# A nanobody against a Gordonia DUF1851 protein

Our target was a DUF1851 domain-containing protein from Gordonia sp. ABSL49_1. The site combined a hydrophobic patch, spanning strands and a helix, with several nearby glutamates.

Target: MKRLLQKFRCSSGISADASLRYDSPISVAENFGGLVLEGGLFRIYTRTESQAVGDIVAQSDRALASHVEIVGGDWLGRFWAWDTRALDDGGGVTFLDPGEGEFEVPGDLRDLFDKVLPDMGSEVLELDLYNEWRVHTGTKLDWMSCASMIVPFELGGELVVSNLELTDLSVHWGLASQISQQLRQVDPGASVRFSIGEADS

Starting nanobody: DVQLQASGGGSVQAGGSLRLSCVASQNNSNFRSPGWYRQVPGSQRERVALILNGLPMYAGSVEGRFTISRDNAKNSIYLQMNNLKPEDSAVYYCRAENERSYWGQGTQVTVSS

This is the structural model for those sequences.
């Protein structure tokens, strides 16, 4: 945990002991739960918070929620979790996005906090955009809120400050997952038509 | 409008390998989250792999067998598929995002048992 706490500013006001364990979802939540990076860029969840956001995921995808333990969330309403299934030689870190779905991230929970977030977190979490958005809007994030795209990528939106709004986390997950589910059922020919761009018929 | 050209599909026996390529037409080395998706006709499109701002990620069904990579000098995204199974048979589409989402035309992968 030491490199993470040196890379990012912690706004929780609790001095975390970097020597405490974080090799399981329970140890992450008990030892580091409530830790906030950069005033809302990323939050490590307490046990209670993890359960609450798990219920949000379950409202959109109960099967997904049943095999993950969420350890943190970012300002874009995406979750970082531990997948408890042993499909590929045991569990692993997963990334949960209501638009993109679930992806396995190489490594374990220690790798997430010691390598991925310290080495790549500024890019992966869109730190520059987060800072621009927060300054522009004067917004304070709480753990039940996120920045949501007003127009999602799939509908022609761009990831820019003017297309981001403060949104309730459960609303974001419900809406984005419904849009994604419907778009995944669209004929691949429709996607090709979207790519052609010159046809007005 | 950016066009993505996918290639490298074909027929292979179970346990075999294929490498898919996706080339962006122009002006697009700056994709934020290039990725591969697949679809069997009549079914929902399914995620396969994604590079989120440099971080590779995989669907659980392909983790350890597939590798996504990117070559910015060639404006190309690759999917190395090893130990292929009949359930991997699908049309594979590359997708990339910068201002908005762009999709390739797809390439057929057929894995015989």
């Amino acid at each position: 945990m030491k490199r993470l706490l040196q890379k990012f500013r912690c706004s929780s006001g609790i001095s975390a002991d970097a020597s405490l364990r974080y090799d399981s979802p329970i140890s992450v939540a008990e030892n580091f739960g409530g830790l906030v990076l950069e005033g809302g860029l990323f939050r490590i969840y307490t046990r209670t918070e993890s359960q609450a956001v798990g219920d949000i995921v379950a409202q959109s995808d109960r099967a997904l929620a049943s095999h993950v333990e969420i350890v943190g969330g970012d300002w874009l309403g995406r979750f970082w979790a531990w997948d408890t299934r042993a499909l590929d030689d045991g569990g692993g870190v997963t990334f949960l996005d209501p638009g993109e779905g679930e992806f396995e991230v190489p490594g374990d929970l220690r790798d997430l906090f010691d390598k991925v977030l310290p080495d790549m977190g500024s890019e992966v979490l869109e730190l520059d955009l987060y800072n621009e958005w927060r300054v522009h809007t004067g917004t304070k994030l709480d753990w039940m809120s996120c920045a949501s795209m007003i127009v999602p990528f799939e509908l022609g939106g761009e990831l820019v400050v003017s297309n981001l709004e403060l949104t309730d986390l459960s609303v974001h997950w419900g809406l984005a997952s419904q849009i994604s589910q419907q778009l995944r059922q669209v004929d691949p020919g429709a996607s090709v038509r979207f790519s052609i761009g010159e046809a007005d018929s | 409008d950016v066009q993505l050209q996918a290639s490298g599909g074909g027929s292979v026996q179970a346990g075999g390998s294929l490498r898919l390529s996706c080339v962006a037409s122009q002006n697009n080395s700056n994709f934020r989250s290039p990725g591969w998706y697949r679809q069997v006709p009549g079914s929902q499109r399914e995620r396969v792999a994604l590079i989120l701002n440099g971080l590779p990620m995989y669907a659980g069904s392909v983790e350890g067998r597939f590798t996504i990579s990117r070559d910015n000098a060639k404006n190309s995204i690759y999917l190395q598929m090893n130990n292929l199974k009949p359930e991997d048979s699908a049309v594979y589409y590359c997708r990339a995002e910068n201002e908005r989402s762009y999709w390739g035309q797809g390439t057929q992968v057929t894995v015989s048992s």

All structures and outcomes here were computed, and none was measured. Numbering runs sequentially along each chain, without an antibody scheme. Replaced residues always belong to the binder, and each round began from the best design so far and was compared with it.

## Round 1

We began with valine in place of Leu55, leucine for Met57, histidine for Glu99 and glutamine for Arg100, a set predicted to be strongly unfavorable for binding. No reliable pose emerged. In CDR2, Leu55 had nestled among target Trp80, Val105, Val116, Met120 and Val124, while Met57 lay against target Phe95, Phe103 and Val105. Reshaping both may have spoiled that fit.

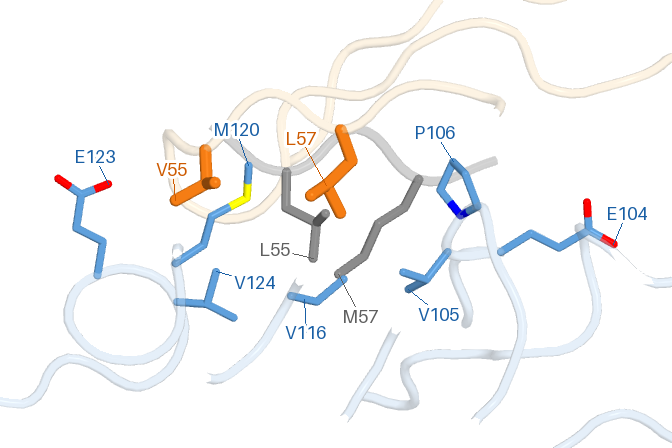
Valine at 55 and leucine at 57 near target Val105, Val116 and Met120, with old side chains gray, new ones orange and target residues blue. The close-ups each come from a single predicted structure, whose polar contacts are dashed; the discussion ignores those that don't recur across predictions.

## Round 2

With alanine in place of Arg32, histidine for Arg95, aspartate for Glu97 and glycine for Ser101, the variant was predicted to lose affinity. Arg32 in CDR1 and Arg95 in CDR3 had formed salt bridges with target Glu126 and Glu100, respectively. Both bridges disappeared, plausibly explaining the loss.

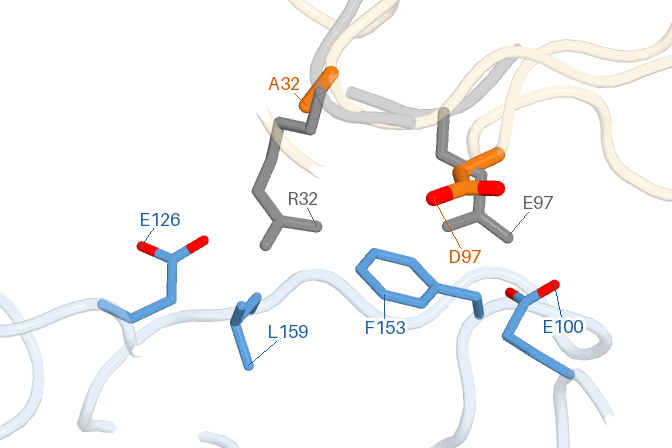
Aspartate at 97 and alanine at 32, with target Glu100, Glu126 and Phe153.

## Round 3

Phenylalanine in place of Leu55, aspartate for Tyr58, glycine for Arg95 and arginine for Glu99 were predicted to be highly detrimental. The complex became uncertain. A rigid ring may have fitted leucine's niche poorly, and glycine could form no salt bridge.

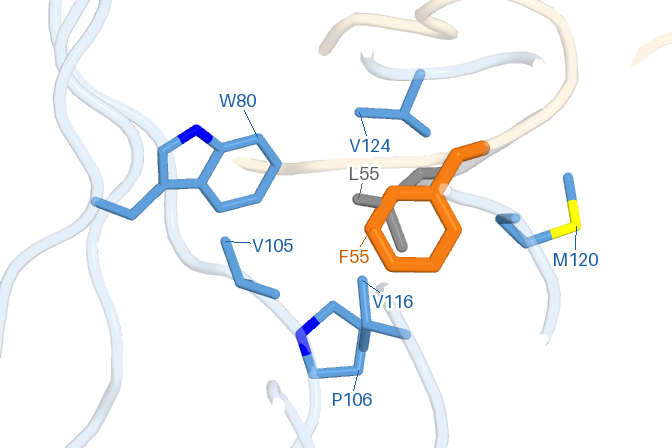
Phenylalanine at 55 among target Trp80, Val116 and Met120.

## Round 4

Methionine in place of Leu52, glutamate for both Leu55 and Arg95, and phenylalanine for Tyr58 were modelled as very unfavorable. Without a dependable pose, we could only infer why: one new acid would face hydrophobic residues, the other the like charge of target Glu100.

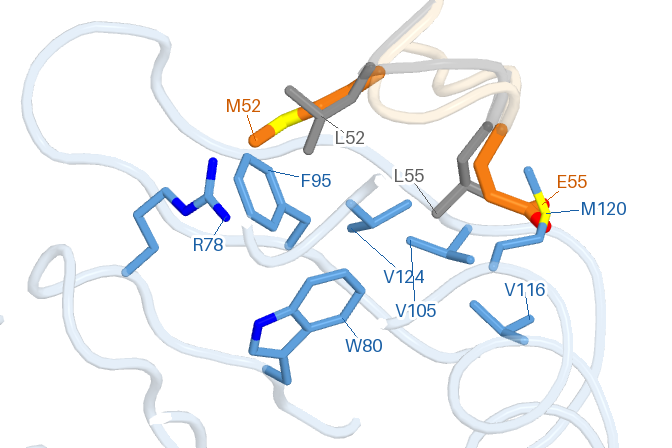
Methionine at 52 and glutamate at 55, overlaid on the earlier pose near target Trp80 and Phe95.

## Round 5

The variant with phenylalanine in place of Tyr58, isoleucine for Ala59, and tyrosine for both Arg100 and Ser101 was expected to lose affinity. Position 58 kept its backbone hydrogen bond to target Glu104, and the new tyrosines reached target Glu154 and Leu183. But framework Arg45 lost its hydrogen bonds to the target backbone at Leu183 and Arg184, perhaps outweighing the new packing.

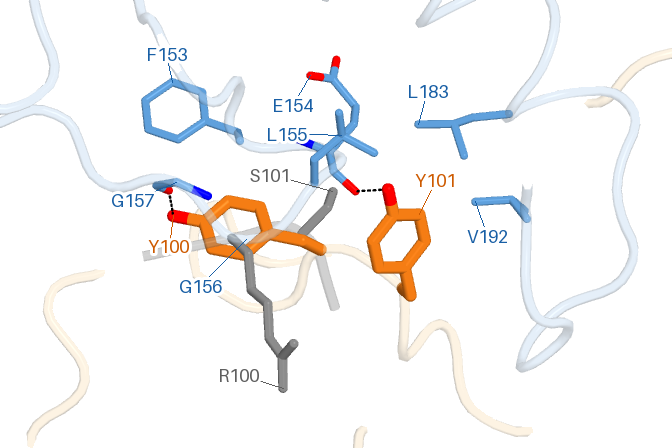
Tyrosines at 100 and 101 near target Glu154, Gly156 and Leu183, with the old binder overlaid.

## Round 6

Methionine in place of Leu52 and asparagine for Met57 were predicted to be severely detrimental, and the pose was unresolved. Both original residues had rested on target Phe95, an aromatic surface probably ill suited to asparagine's polar amide.

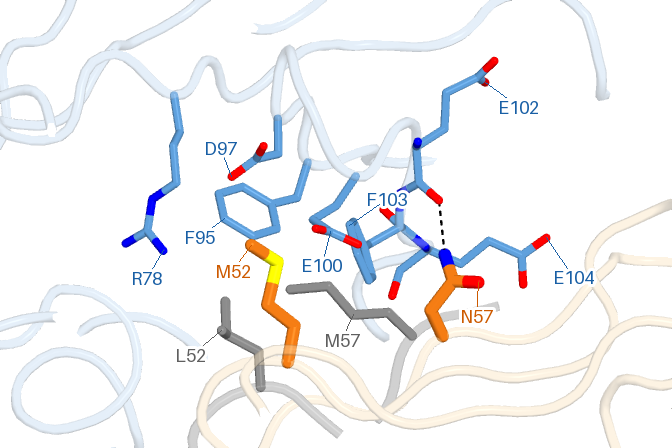
Asparagine at 57 and methionine at 52 beside target Phe95 and Phe103.

## Round 7

Valine in place of Leu52 and lysine for Arg95 were computed to be strongly unfavorable. Lysine preserved the salt bridge to target Glu100, whereas the shorter valine only grazed target Phe95. That pointed toward lost packing, though neither replacement was tested alone.

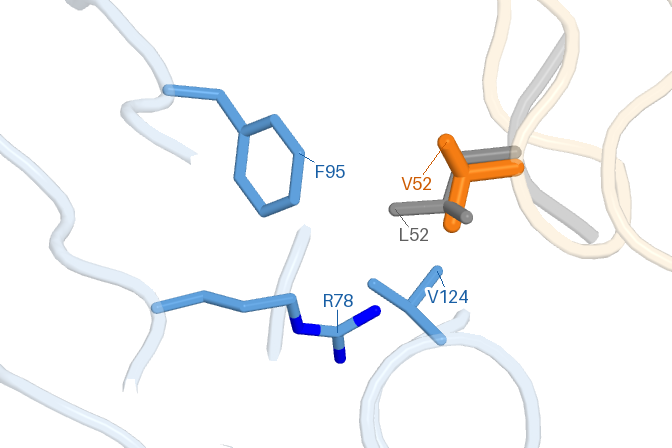
Valine at 52 with target Arg78, Phe95 and Val124.

## Round 8

With arginine in place of Leu55, serine for Tyr58, lysine for Arg95 and proline for Glu97, predicted affinity fell sharply. No trustworthy pose remained. Burying arginine's charge in the hydrophobic patch would be costly, and proline might have distorted CDR3.

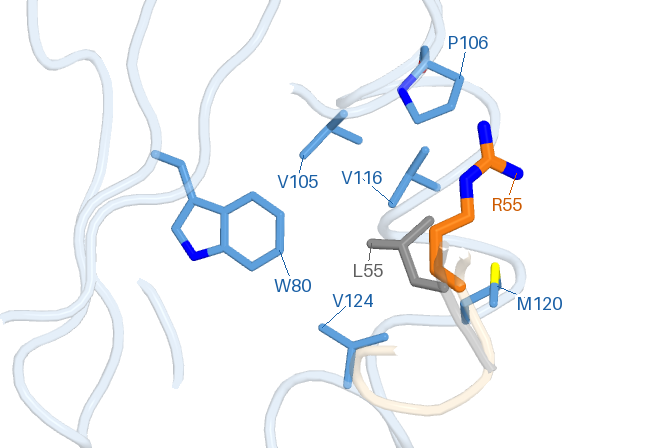
Arginine at 55, overlaid on the earlier pose among target Trp80, Met120 and Val124.

## Round 9

Tyrosine in place of both Leu50 and Leu52, aspartate for Leu55 and glutamine for Arg95 were expected to harm binding greatly. The binder's placement was uncertain. All three leucines had covered hydrophobic target residues, where bulky rings and an acid presumably fitted badly.

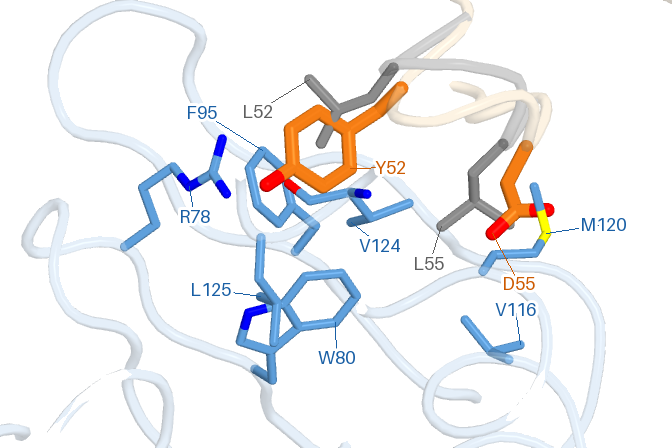
Tyrosine at 52 and aspartate at 55, overlaid on the earlier pose near target Trp80 and Phe95.

## Round 10

Glycine in place of Asn53 and lysine for Arg100 were predicted to be favorable for binding. Glycine gave up asparagine's hydrogen bonds to target Glu126 and the Glu123 backbone. Lysine, however, formed a salt bridge with target Glu158, where arginine had simply leaned on target Gly156. Binder Glu99 also gained a backbone hydrogen bond to target Leu159. These CDR3 gains may have outweighed the losses, and both replacements were carried forward.

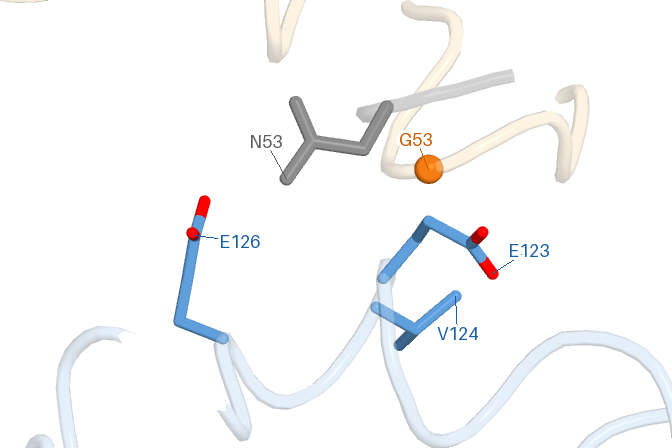
Glycine at 53 beside target Glu123, Val124 and Glu126.

## Round 11

The variant with alanine in place of Leu50 and glycine for Pro56 was predicted to lose much of its affinity. Alanine no longer reached target Phe103, and binder Met57 left target Trp80. Position 56 still just brushed target Pro106, but glycine may have loosened CDR2.

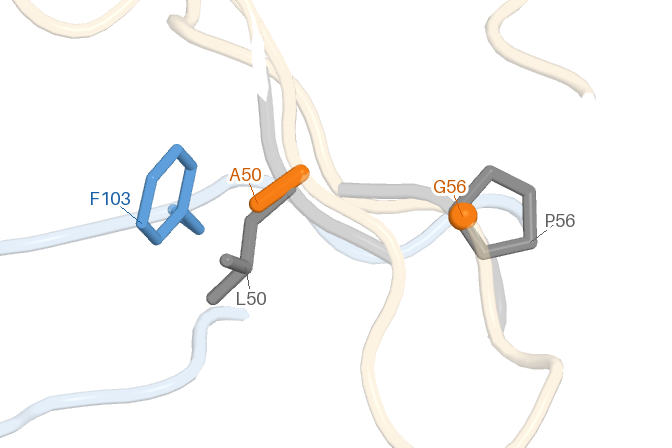
Alanine at 50 and glycine at 56, with target Phe103.

## Round 12

Phenylalanine in place of Leu52, leucine for both Gly53 and Tyr58, and aspartate for Glu97 were modelled as highly detrimental, with no settled pose. Positions 52 and 53 had both bordered target Val124, so extra bulk may have crowded that helix.

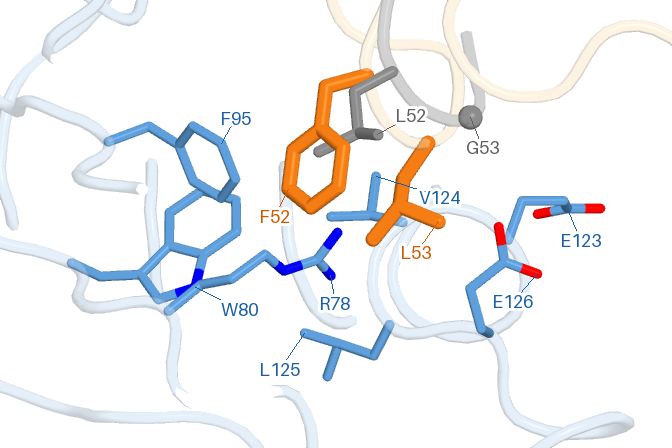
Phenylalanine at 52 and leucine at 53, overlaid on the earlier pose near target Phe95 and Val124.

## Round 13

Phenylalanine in place of Arg32, isoleucine for Arg95, threonine for Glu99 and asparagine for Ser101 were predicted to be unfavorable. Positions 32, 95 and 99 all lost steady contact. Asparagine hydrogen-bonded to the backbone of target Glu154, and binder Arg47 paired with target Glu100, but these apparently could not offset the lost salt bridges.

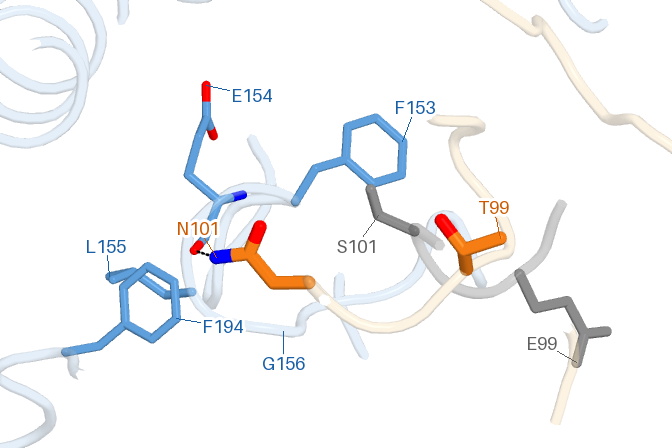
Asparagine at 101 and threonine at 99, with target Phe153 and Glu154 and the old binder overlaid.

## Round 14

With phenylalanine in place of Leu50, isoleucine for both Gly53 and Leu55, and methionine for Ala59, the variant was expected to lose affinity steeply. No convincing pose appeared. All four newcomers were hydrophobic, suggesting that CDR2's fit also depended on shape.

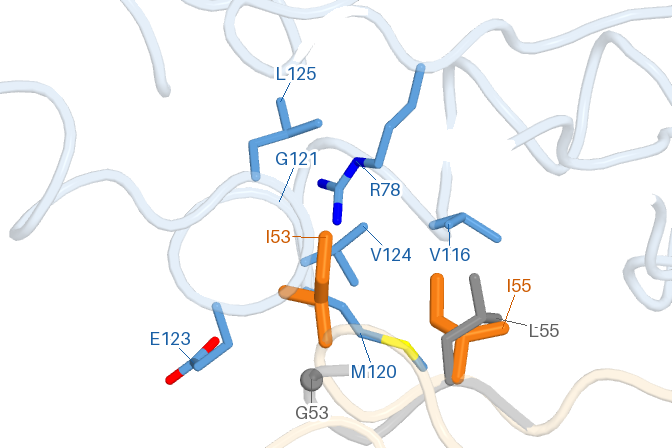
Isoleucines at 53 and 55, overlaid on the earlier pose near target Met120 and Val124.

## Round 15

Glutamate in place of Arg32, histidine for Arg95, glutamine for Asn98 and arginine for Glu99 were computed to be detrimental. Arginine made backbone hydrogen bonds with target Glu158 and Leu159. Yet the salt bridges from binder positions 32, 95 and 100 vanished, and the new glutamate sat near target Glu126, probably repelling it.

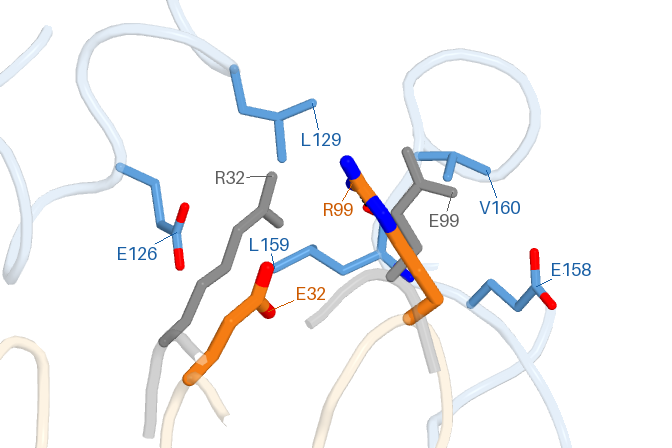
Arginine at 99 and glutamate at 32, with target Glu126, Glu158 and Leu159.

## Round 16

Tyrosine in place of Met57 and isoleucine for Glu97 were predicted to be very unfavorable, leaving the pose in doubt. Flexible methionine had fitted among target Trp80, Phe95, Phe103 and Val105, which a stiff ring perhaps could not do.

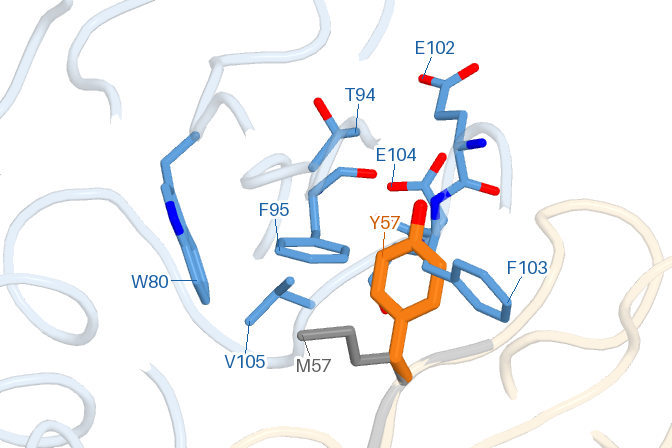
Tyrosine at 57, overlaid on the earlier pose among target Trp80, Phe95 and Phe103.

## Round 17

The variant with valine in place of Asn28, serine for Pro34, leucine for Asn98 and threonine for Glu99 was predicted to gain affinity. Threonine kept the backbone hydrogen bond to target Leu159 and the packing on target Val160, while removing a negative charge near target Glu158. That relief may have helped, although threonine had made no steady contact in round 13, with different accompanying replacements. The other three new residues had no stable target contacts to explain the gain. All four were kept.

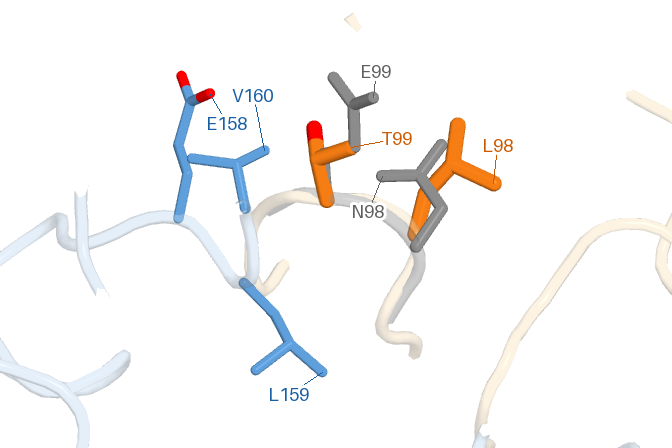
Threonine at 99 and leucine at 98, with target Glu158, Leu159 and Val160.

## What this target wants

The best design overall combined rounds 10 and 17. It had a confidently modelled interface and was predicted to bind better than the start.

Final nanobody: DVQLQASGGGSVQAGGSLRLSCVASQNVSNFRSSGWYRQVPGSQRERVALILGGLPMYAGSVEGRFTISRDNAKNSIYLQMNNLKPEDSAVYYCRAELTKSYWGQGTQVTVSS

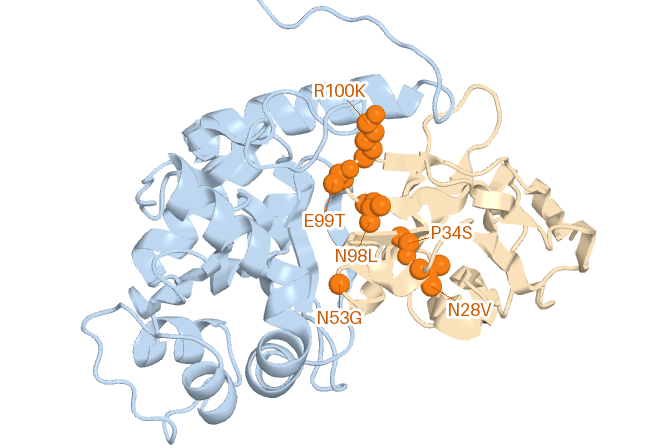
The final complex, with the target pale blue, the binder pale orange and side chains differing from the start as orange spheres.

The predictions favored a precisely shaped hydrophobic CDR2: binder Leu50, Leu52, Leu55 and Met57, covering the target patch around Trp80, Phe95, Phe103 and Val124. Every variant altering any of these four fared far worse, even with conservative replacements, although none was changed alone.

Around that core, they favored positive charges facing the target's acids: binder Arg32 with Glu126, Arg95 with Glu100, and Lys100 with Glu158. Backbone hydrogen bonds completed the interface, from binder Arg45, Tyr58 and Thr99 to target Arg184, Glu104 and Leu159, respectively. The best design paired these with a minimal glycine at 53 and an uncharged residue at 99.

The predictions argued against charges, aromatic rings or shortened side chains in the hydrophobic core, against bulk at binder position 53, and against giving up the binder's arginines at 32 and 95.